User: The target is a glycerophosphodiester phosphodiesterase from Rummeliibacillus, possibly just one domain of it.

Target sequence: MFRPLVFAHRGASAYALENSIDAFNLALELQADGIELDIQTTKDHIPIVVHDYNLRRLTGRNALVSNLTLEEIEMLKVGKIFIRKFRGPRILTFDEFLSWYSKHKIPLNVELKESFLKDDEALKFTVEKCKDIAGLHFSSFHSELLEKVKKLASNIETALIATKFLNWDRLDQLPFIDTIHANKSRYYKERYLDACLSQRKKCRFYNINGNESYIASPHKAVVGWITDYPEIVRSVQERASSEY

Starting binder, a 125-residue nanobody: EVQLVESGGGLVEAGGSLRLSCVASGLASRLRQMAWFRQVPGQEREFVSHIDLSDGSTYYADSVKGRFTISRDNAKNAMYLQMNELKPDDTAVYYCAARNYFGNTVTGPSNYNFWGQGTQVTVSS

Computed backbone of the complex, before any changes:
Amino acid sequence: MFRPLVFAHRGASAYALENSIDAFNLALELQADGIELDIQTTKDHIPIVVHDYNLRRLTGRNALVSNLTLEEIEMLKVGKIFIRKFRGPRILTFDEFLSWYSKHKIPLNVELKESFLKDDEALKFTVEKCKDIAGLHFSSFHSELLEKVKKLASNIETALIATKFLNWDRLDQLPFIDTIHANKSRYYKERYLDACLSQRKKCRFYNINGNESYIASPHKAVVGWITDYPEIVRSVQERASSEY
Amino acid sequence: EVQLVESGGGLVEAGGSLRLSCVASGLASRLRQMAWFRQVPGQEREFVSHIDLSDGSTYYADSVKGRFTISRDNAKNAMYLQMNELKPDDTAVYYCAARNYFGNTVTGPSNYNFWGQGTQVTVSS
């Protein structure tokens, strides 16, 4: 009776377009426990669901999200060039995502991108929309942003995404952080996991593919896996569950 | 998707002990946090104790602290409440509650999304 939850990274993004309704629906089909997605704000302060700061990879438009209005972004299609013209989805607004989410209500990781640091009103409205969503946590690379989230809504779980600058010996200096999100290759090591456990922080790991030996027997500090391959990670957990 | 079944209630004399069990079934591996609540007819459900399934950390209402011990056995899909030094005021229906997410607020009944049917505990003087 307990296992790390499996979050579909930008939806089931190994098989469908990242951060799209199709990827989120596929995550449900593949029995992911939850979804991870990325939000950032437009020039006119609207939260949209996209990972990259520059839209070239996803839309072909070489422009920063922060330099475009929502209207300009709504003209763009996502996907490969020929499919993009006819069948490519638009970039979702966070409000459009929440409309979809209201019908499914599963564990949710919302990553707050850098643009929220200078967009206090967008942050305030985002937190207000999310404060009553059970099983939601916010993640960010920016500890200051997560501190603002805690001041706006003390009950929302906050997760700091670890960088090389994180002092794992002084996690006590981050009382507004509940969990650490970390790269598996760099940080899935006893030193960092034990530091979380001793300082009462929980961990989730990203870039999980399903071939990691520790999925079957995770360290006690681990409460989640973030993966493009939710069905593979789940199948490893299911095989291991007969041995618990 | 998760079913909770309490057992171990009964009649006991003041100063006695009981052990309650709660067994989870269905998607029990998704559970994060569990709690015991109790209810006297005509009153709201009262928080008794809480446990985090990931690290085993516990929290108790002041009225039971030092007398009650919550524990879990993740391999058996079970949560327990050891109740010692029982008093007539402990008489209630005891409910197992669970949720499939972590949260910092653990004492409100509205914070839990799965509930058992309850088991009666009666403490005679």

Where does the nanobody sit?

Expert: It covers the target's N-terminus, M1 to L5, and a patch including A134, G135, K202 and V223. Numbering runs sequentially along each chain, not by an antibody scheme. Every structure and effect here is a prediction, with no binding measurements behind it.

User: The first step makes S54->N and S57->F in the binder's CDR2. S54 rests against target F2, and S57 grazes target R200. Is this variant a poorer binder than the start?

Expert: No, it is predicted to bind better and becomes the current lead. N54 stays against F2, and F57 packs on R200. An aromatic ring lying along an arginine plausibly helps, but the pose also shifts, and neither substitution is tested alone.

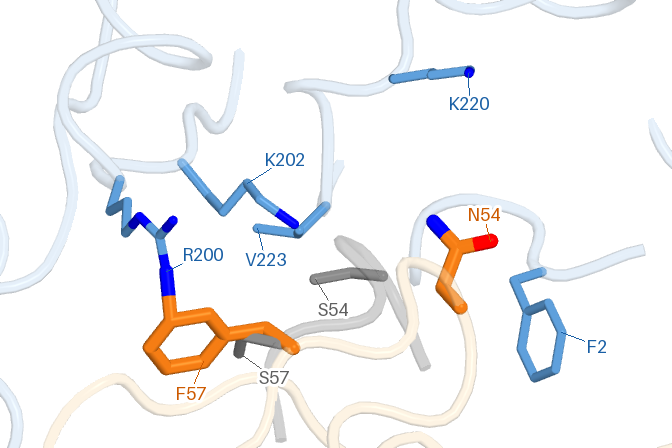
S54->N and S57->F near target F2, R200 and K202, with old side chains gray, new ones orange and target residues blue. These views use one predicted model apiece and draw its polar contacts as dashes; a bond that most other predictions lack is treated as absent in the text.

User: Next are L31->M in CDR1 and D55->Y in CDR2. L31 brushes target F2, and D55 forms a salt bridge with target K202. Do they leave the target bound more firmly than the current lead does?

Expert: No, far less firmly in the prediction, with no reliable pose. Tyrosine cannot supply the negative charge that pairs with K202, a likely cost, though M31 may contribute.

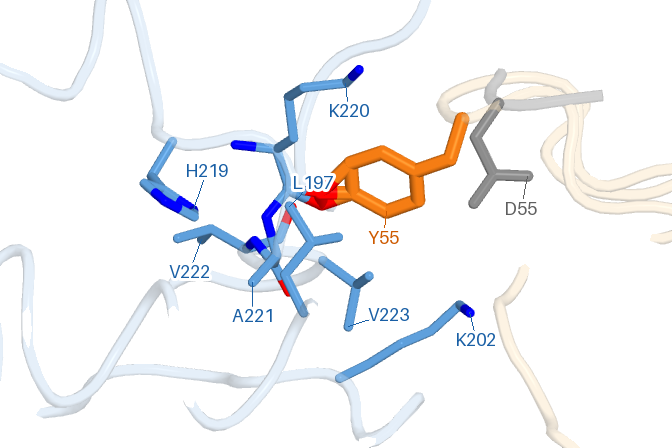
D55->Y near target L197, K202 and K220.

User: Binder N54 touches target F2. Y101, in CDR3, lies against target P107, A134 and G135 and hydrogen-bonds to the G135 backbone. Tell me whether N54->D with Y101->W affects binding.

Expert: It seems to: predicted binding weakens sharply, and no placement is trustworthy. Tryptophan may be too bulky for the tyrosine's spot, or aspartate may be poorly suited to F2's greasy ring.

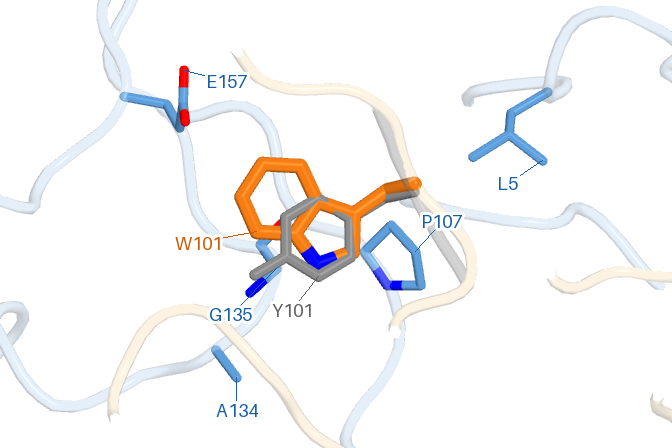
Y101->W, laid onto the earlier design's pose, near target P107, A134 and G135.

User: CDR2's L53 packs against target F2, and binder Y101 has the contacts just described. With L53->T and Y101->F, does the binder become less sticky?

Expert: Yes, much less sticky by prediction, and the pose is uncertain. Threonine offers F2 less hydrophobic surface, while phenylalanine lacks the hydroxyl that probably bonds to G135. Either loss could matter.

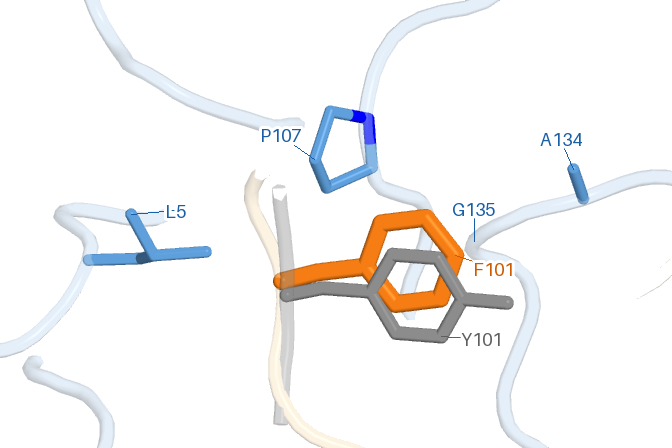
Y101->F near target P107, A134 and G135.

User: Binder F57 lies on target R200. CDR3's N104 has a backbone-mediated hydrogen bond with target E157 and touches D178. What is the expected effect of F57->S with N104->Q?

Expert: It is expected to diminish binding greatly, leaving no credible pose. Serine gives up the ring against R200, but the starting design docks with serine there, so the longer glutamine may share the blame.

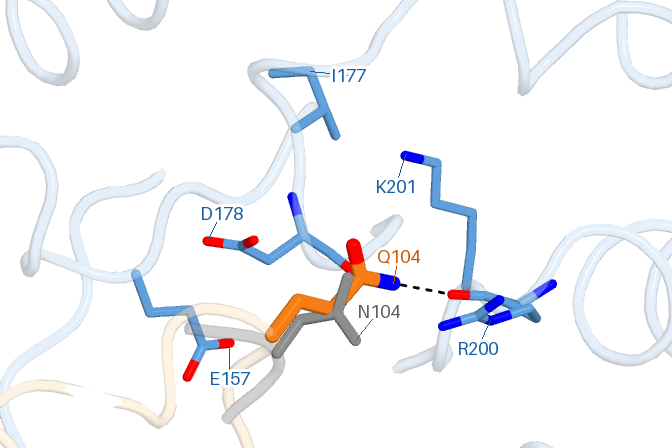
N104->Q near target E157, D178 and R200.

User: In CDR3, F102 packs on target T179, K202 and V223. T105 hydrogen-bonds to target K150, E157 and D178 and touches N155. Is the F102->L, T105->Y variant stronger or weaker than the current lead?

Expert: A far weaker binder, as modelled, without a dependable pose. Leucine loses the broad aromatic face, and tyrosine may crowd the polar spot that threonine occupies.

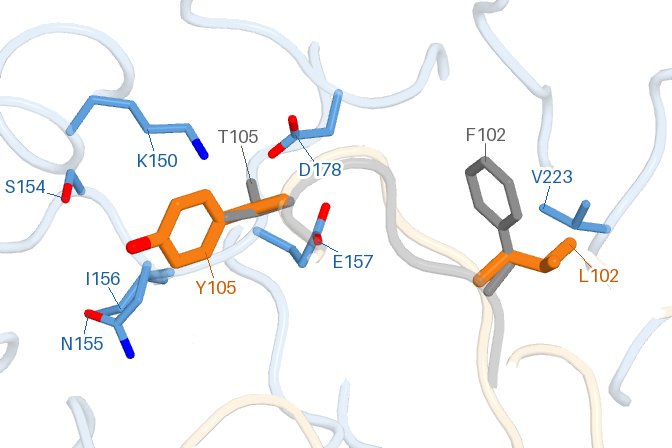
F102->L and T105->Y, laid onto the earlier design's pose, near target K150, E157, D178 and V223.

User: Now Y101->F comes with N111->E, also in CDR3. Y101 sits by target P107, A134 and G135, and N111 hydrogen-bonds to the backbone of target N155. Is this a poorer binder?

Expert: Yes, it is predicted to be much poorer, and its placement is unresolved. Both variants carrying F101 fare badly, which suggests the hydroxyl matters, although each has a second substitution. Here, glutamate cannot donate a hydrogen bond as asparagine can.

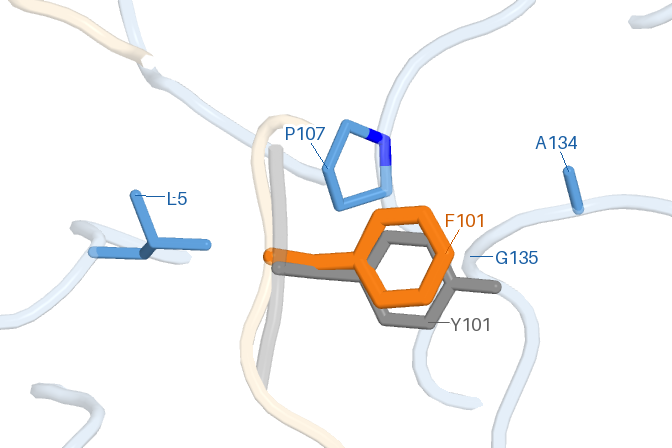
Y101->F beside target L5, P107, A134 and G135.

User: Binder D55 pairs with target K202, and CDR3's G103 just reaches target E157. Do D55->N and G103->A leave the target held more firmly?

Expert: No, the computed hold is far looser, with no convincing pose. Asparagine keeps aspartate's shape without its charge, pointing again to the salt bridge. Alanine could also restrict a loop conformation that needs glycine.

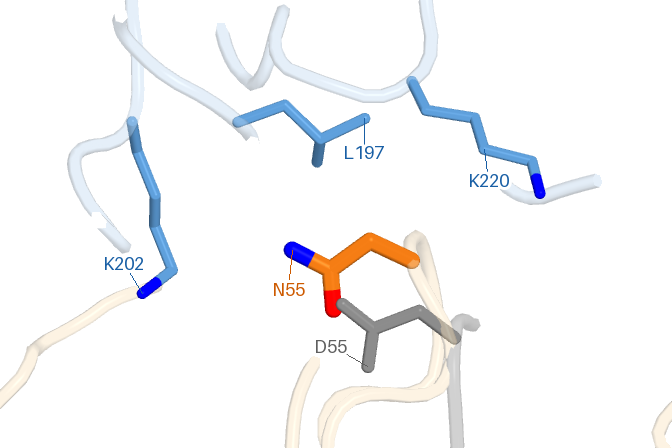
D55->N near target L197, K202 and K220.

User: Binder L31 skims target F2, and L53 packs against it. Tell me whether L31->M with L53->Y affects binding.

Expert: It seems to: modelled binding drops steeply, and no pose can be trusted. Tyrosine may fit poorly beside F2, but M31 appears in both this variant and an earlier poor one, so it remains a suspect.

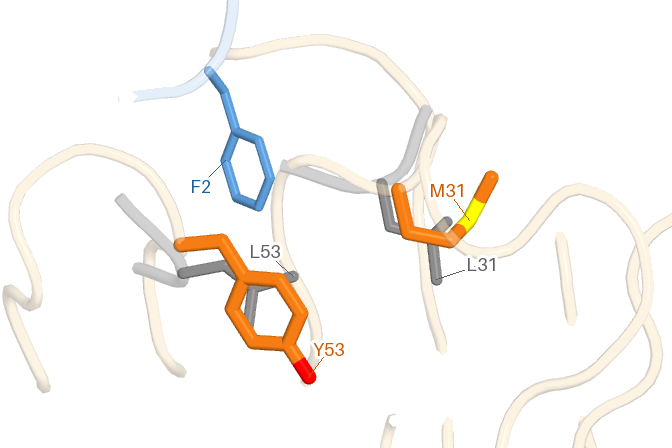
L53->Y and L31->M near target F2.

User: In CDR1, R30 has no steady target contact. R32 touches target F2 and hydrogen-bonds to the backbone of target R3, close to that residue's positive charge. With R30->S and R32->Q, does the binder become less sticky?

Expert: No, it is predicted to be stickier, and this becomes the current lead. Q32 keeps both contacts and adds target L5, while S30 lightly touches R3, L5 and D33. The pose shifts, and binder S29 gains hydrogen bonds to F2 and R3. Relief of repulsion near R3 is a likely reason, with credit belonging to the pair.

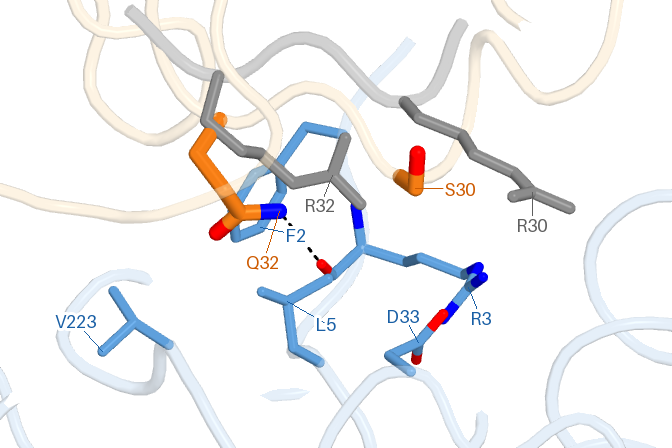
R32->Q and R30->S near target F2, R3, L5 and D33.

User: Binder N54 now touches target F2 and hydrogen-bonds to the K220 backbone, while N104 hydrogen-bonds to target D178. What is the expected effect of N54->D with N104->D?

Expert: It is expected to diminish binding severely, and the complex has no reliable arrangement. Both positions lose a side-chain hydrogen-bond donor, and D104 would put a negative charge beside D178.

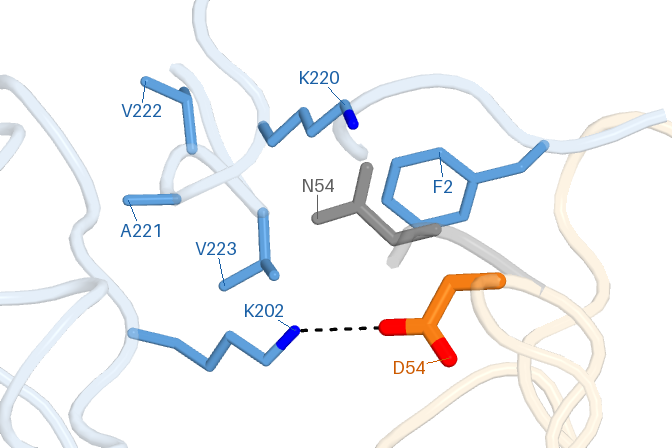
N54->D near target F2, K202 and K220.

User: Take N54->S with N113->L. N54 contacts target F2 and K220, while N113, in CDR3, has no lasting contact. Is that stronger or weaker than the current lead?

Expert: A stronger binder in the prediction, and both substitutions carry forward. S54 keeps the F2 and K220 contacts and adds a hydrogen bond to target K202, and binder D55 settles against L197 and K220. L113 only brushes target A134. The smaller serine may let CDR2 sit closer, though its effect is not isolated.

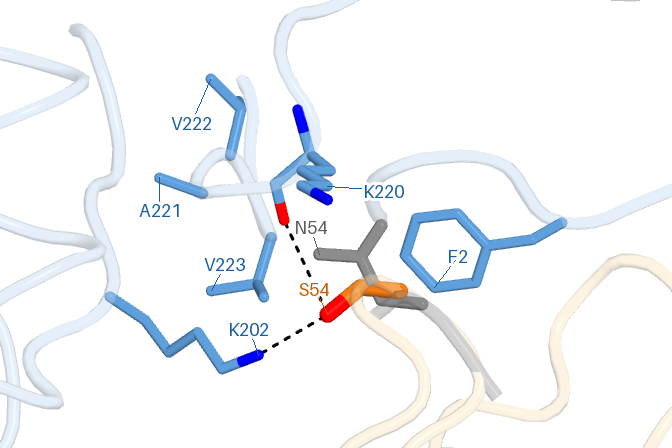
N54->S among target F2, K202, K220 and V223.

User: Binder D55 bridges to target K202 and rests on L197 and K220. F102 lies against target E157, T179 and K202. Is the D55->S, F102->Y variant a poorer binder?

Expert: Yes, it is predicted to be poorer, so the current lead stays. Y102 keeps the same three partners, whereas S55 loses the salt bridge and only grazes its neighbours. Binder S54 also loses its bond to K202. That makes position 55 the likelier cause.

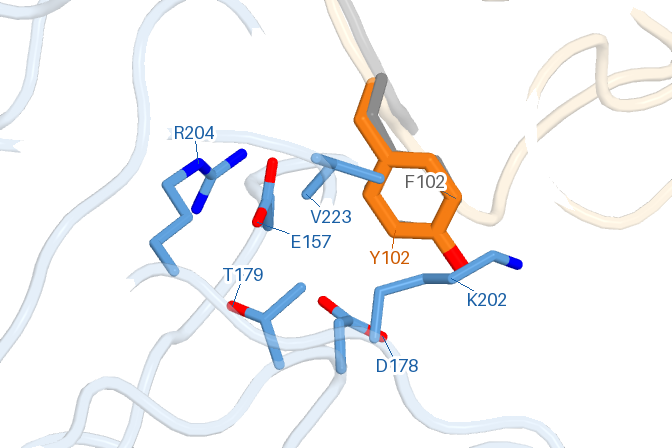
F102->Y near target E157, T179 and K202.

User: CDR2's D52 also forms a salt bridge with target K202, and L53 leans on target F2. Do D52->R and L53->V leave the target bound more firmly?

Expert: No, much less firmly as computed, with no believable pose. Arginine would turn attraction to K202 into repulsion, and valine may fall short of F2.

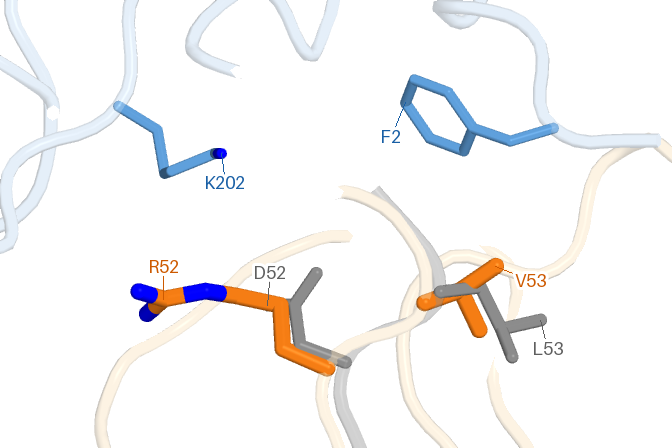
D52->R and L53->V near target F2 and K202.

User: CDR1's S29 touches and hydrogen-bonds to target R3. Binder T105 now only skims target S154 and N155. Tell me whether S29->T with T105->N affects binding.

Expert: It doesn't appear to: predicted binding is about the same, and the current lead is kept. T29 preserves the R3 contacts and adds target M1, while N105 has no steady partner. The retained hydroxyl and position 105's now marginal role probably explain the tolerance.

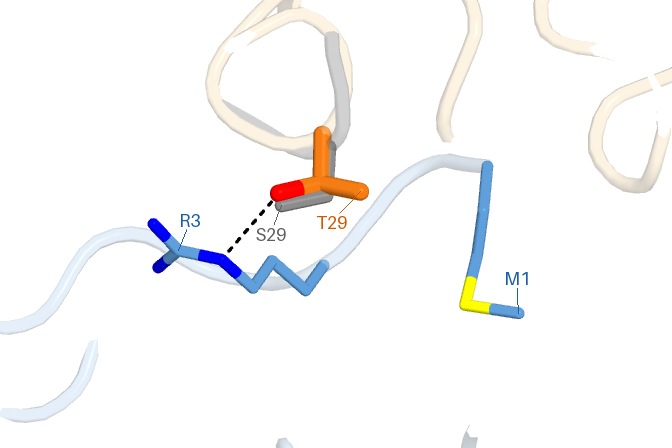
S29->T near target M1 and R3.

User: Binder L53 and S54 both touch target F2, and S54 hydrogen-bonds to K202 and the K220 backbone. With L53->W and S54->I, does the binder become less sticky?

Expert: Yes, far less sticky in the model. W53 makes no stable contact, and I54 packs on F2 and K220 without either hydrogen bond. Binder Q32 and N74 also lose their bonds to the backbone of target R3 and M1. The extra bulk seems to disturb the fit around the N-terminus.

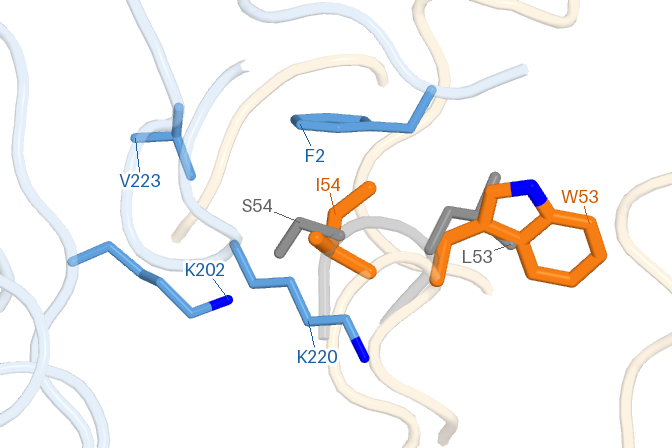
S54->I and L53->W near target F2, K202 and K220.

User: Which design is best overall?

Expert: The lead from step 12, which carries R30->S, R32->Q, S57->F and N113->L, with position 54 back to serine. It is predicted to bind far better than the start, with a confidently modelled interface.

Its sequence: EVQLVESGGGLVEAGGSLRLSCVASGLASSLQQMAWFRQVPGQEREFVSHIDLSDGFTYYADSVKGRFTISRDNAKNAMYLQMNELKPDDTAVYYCAARNYFGNTVTGPSNYLFWGQGTQVTVSS

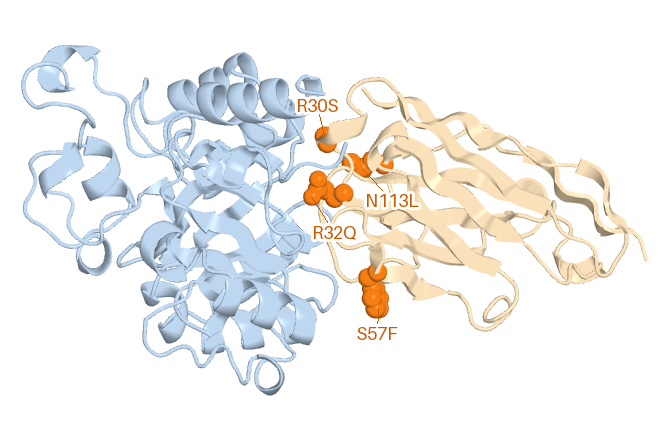
The whole final complex, target pale blue and binder pale orange, with side chains that differ from the start as orange spheres.

User: What does this target want from a binder?

Expert: Around target K202, the predictions favor acidic side chains at binder positions 52 and 55 and a small hydrogen-bond donor at 54. At the target's N-terminus, they favor leucine 53 against F2, neutral glutamine 32 beside R3, and serine or threonine at 29, with framework N74 and N77 bonding to the M1 backbone. Elsewhere they favor aromatic rings, with binder F57 on R200, Y101 on A134 and G135, and F102 on T179 and K202, plus N104 bonding to D178.

They disfavor positive charge near target R3 or K202, negative charge beside D178, and replacing binder D55, L53 or Y101. Since the substitutions all come in pairs, each single-position preference remains an inference.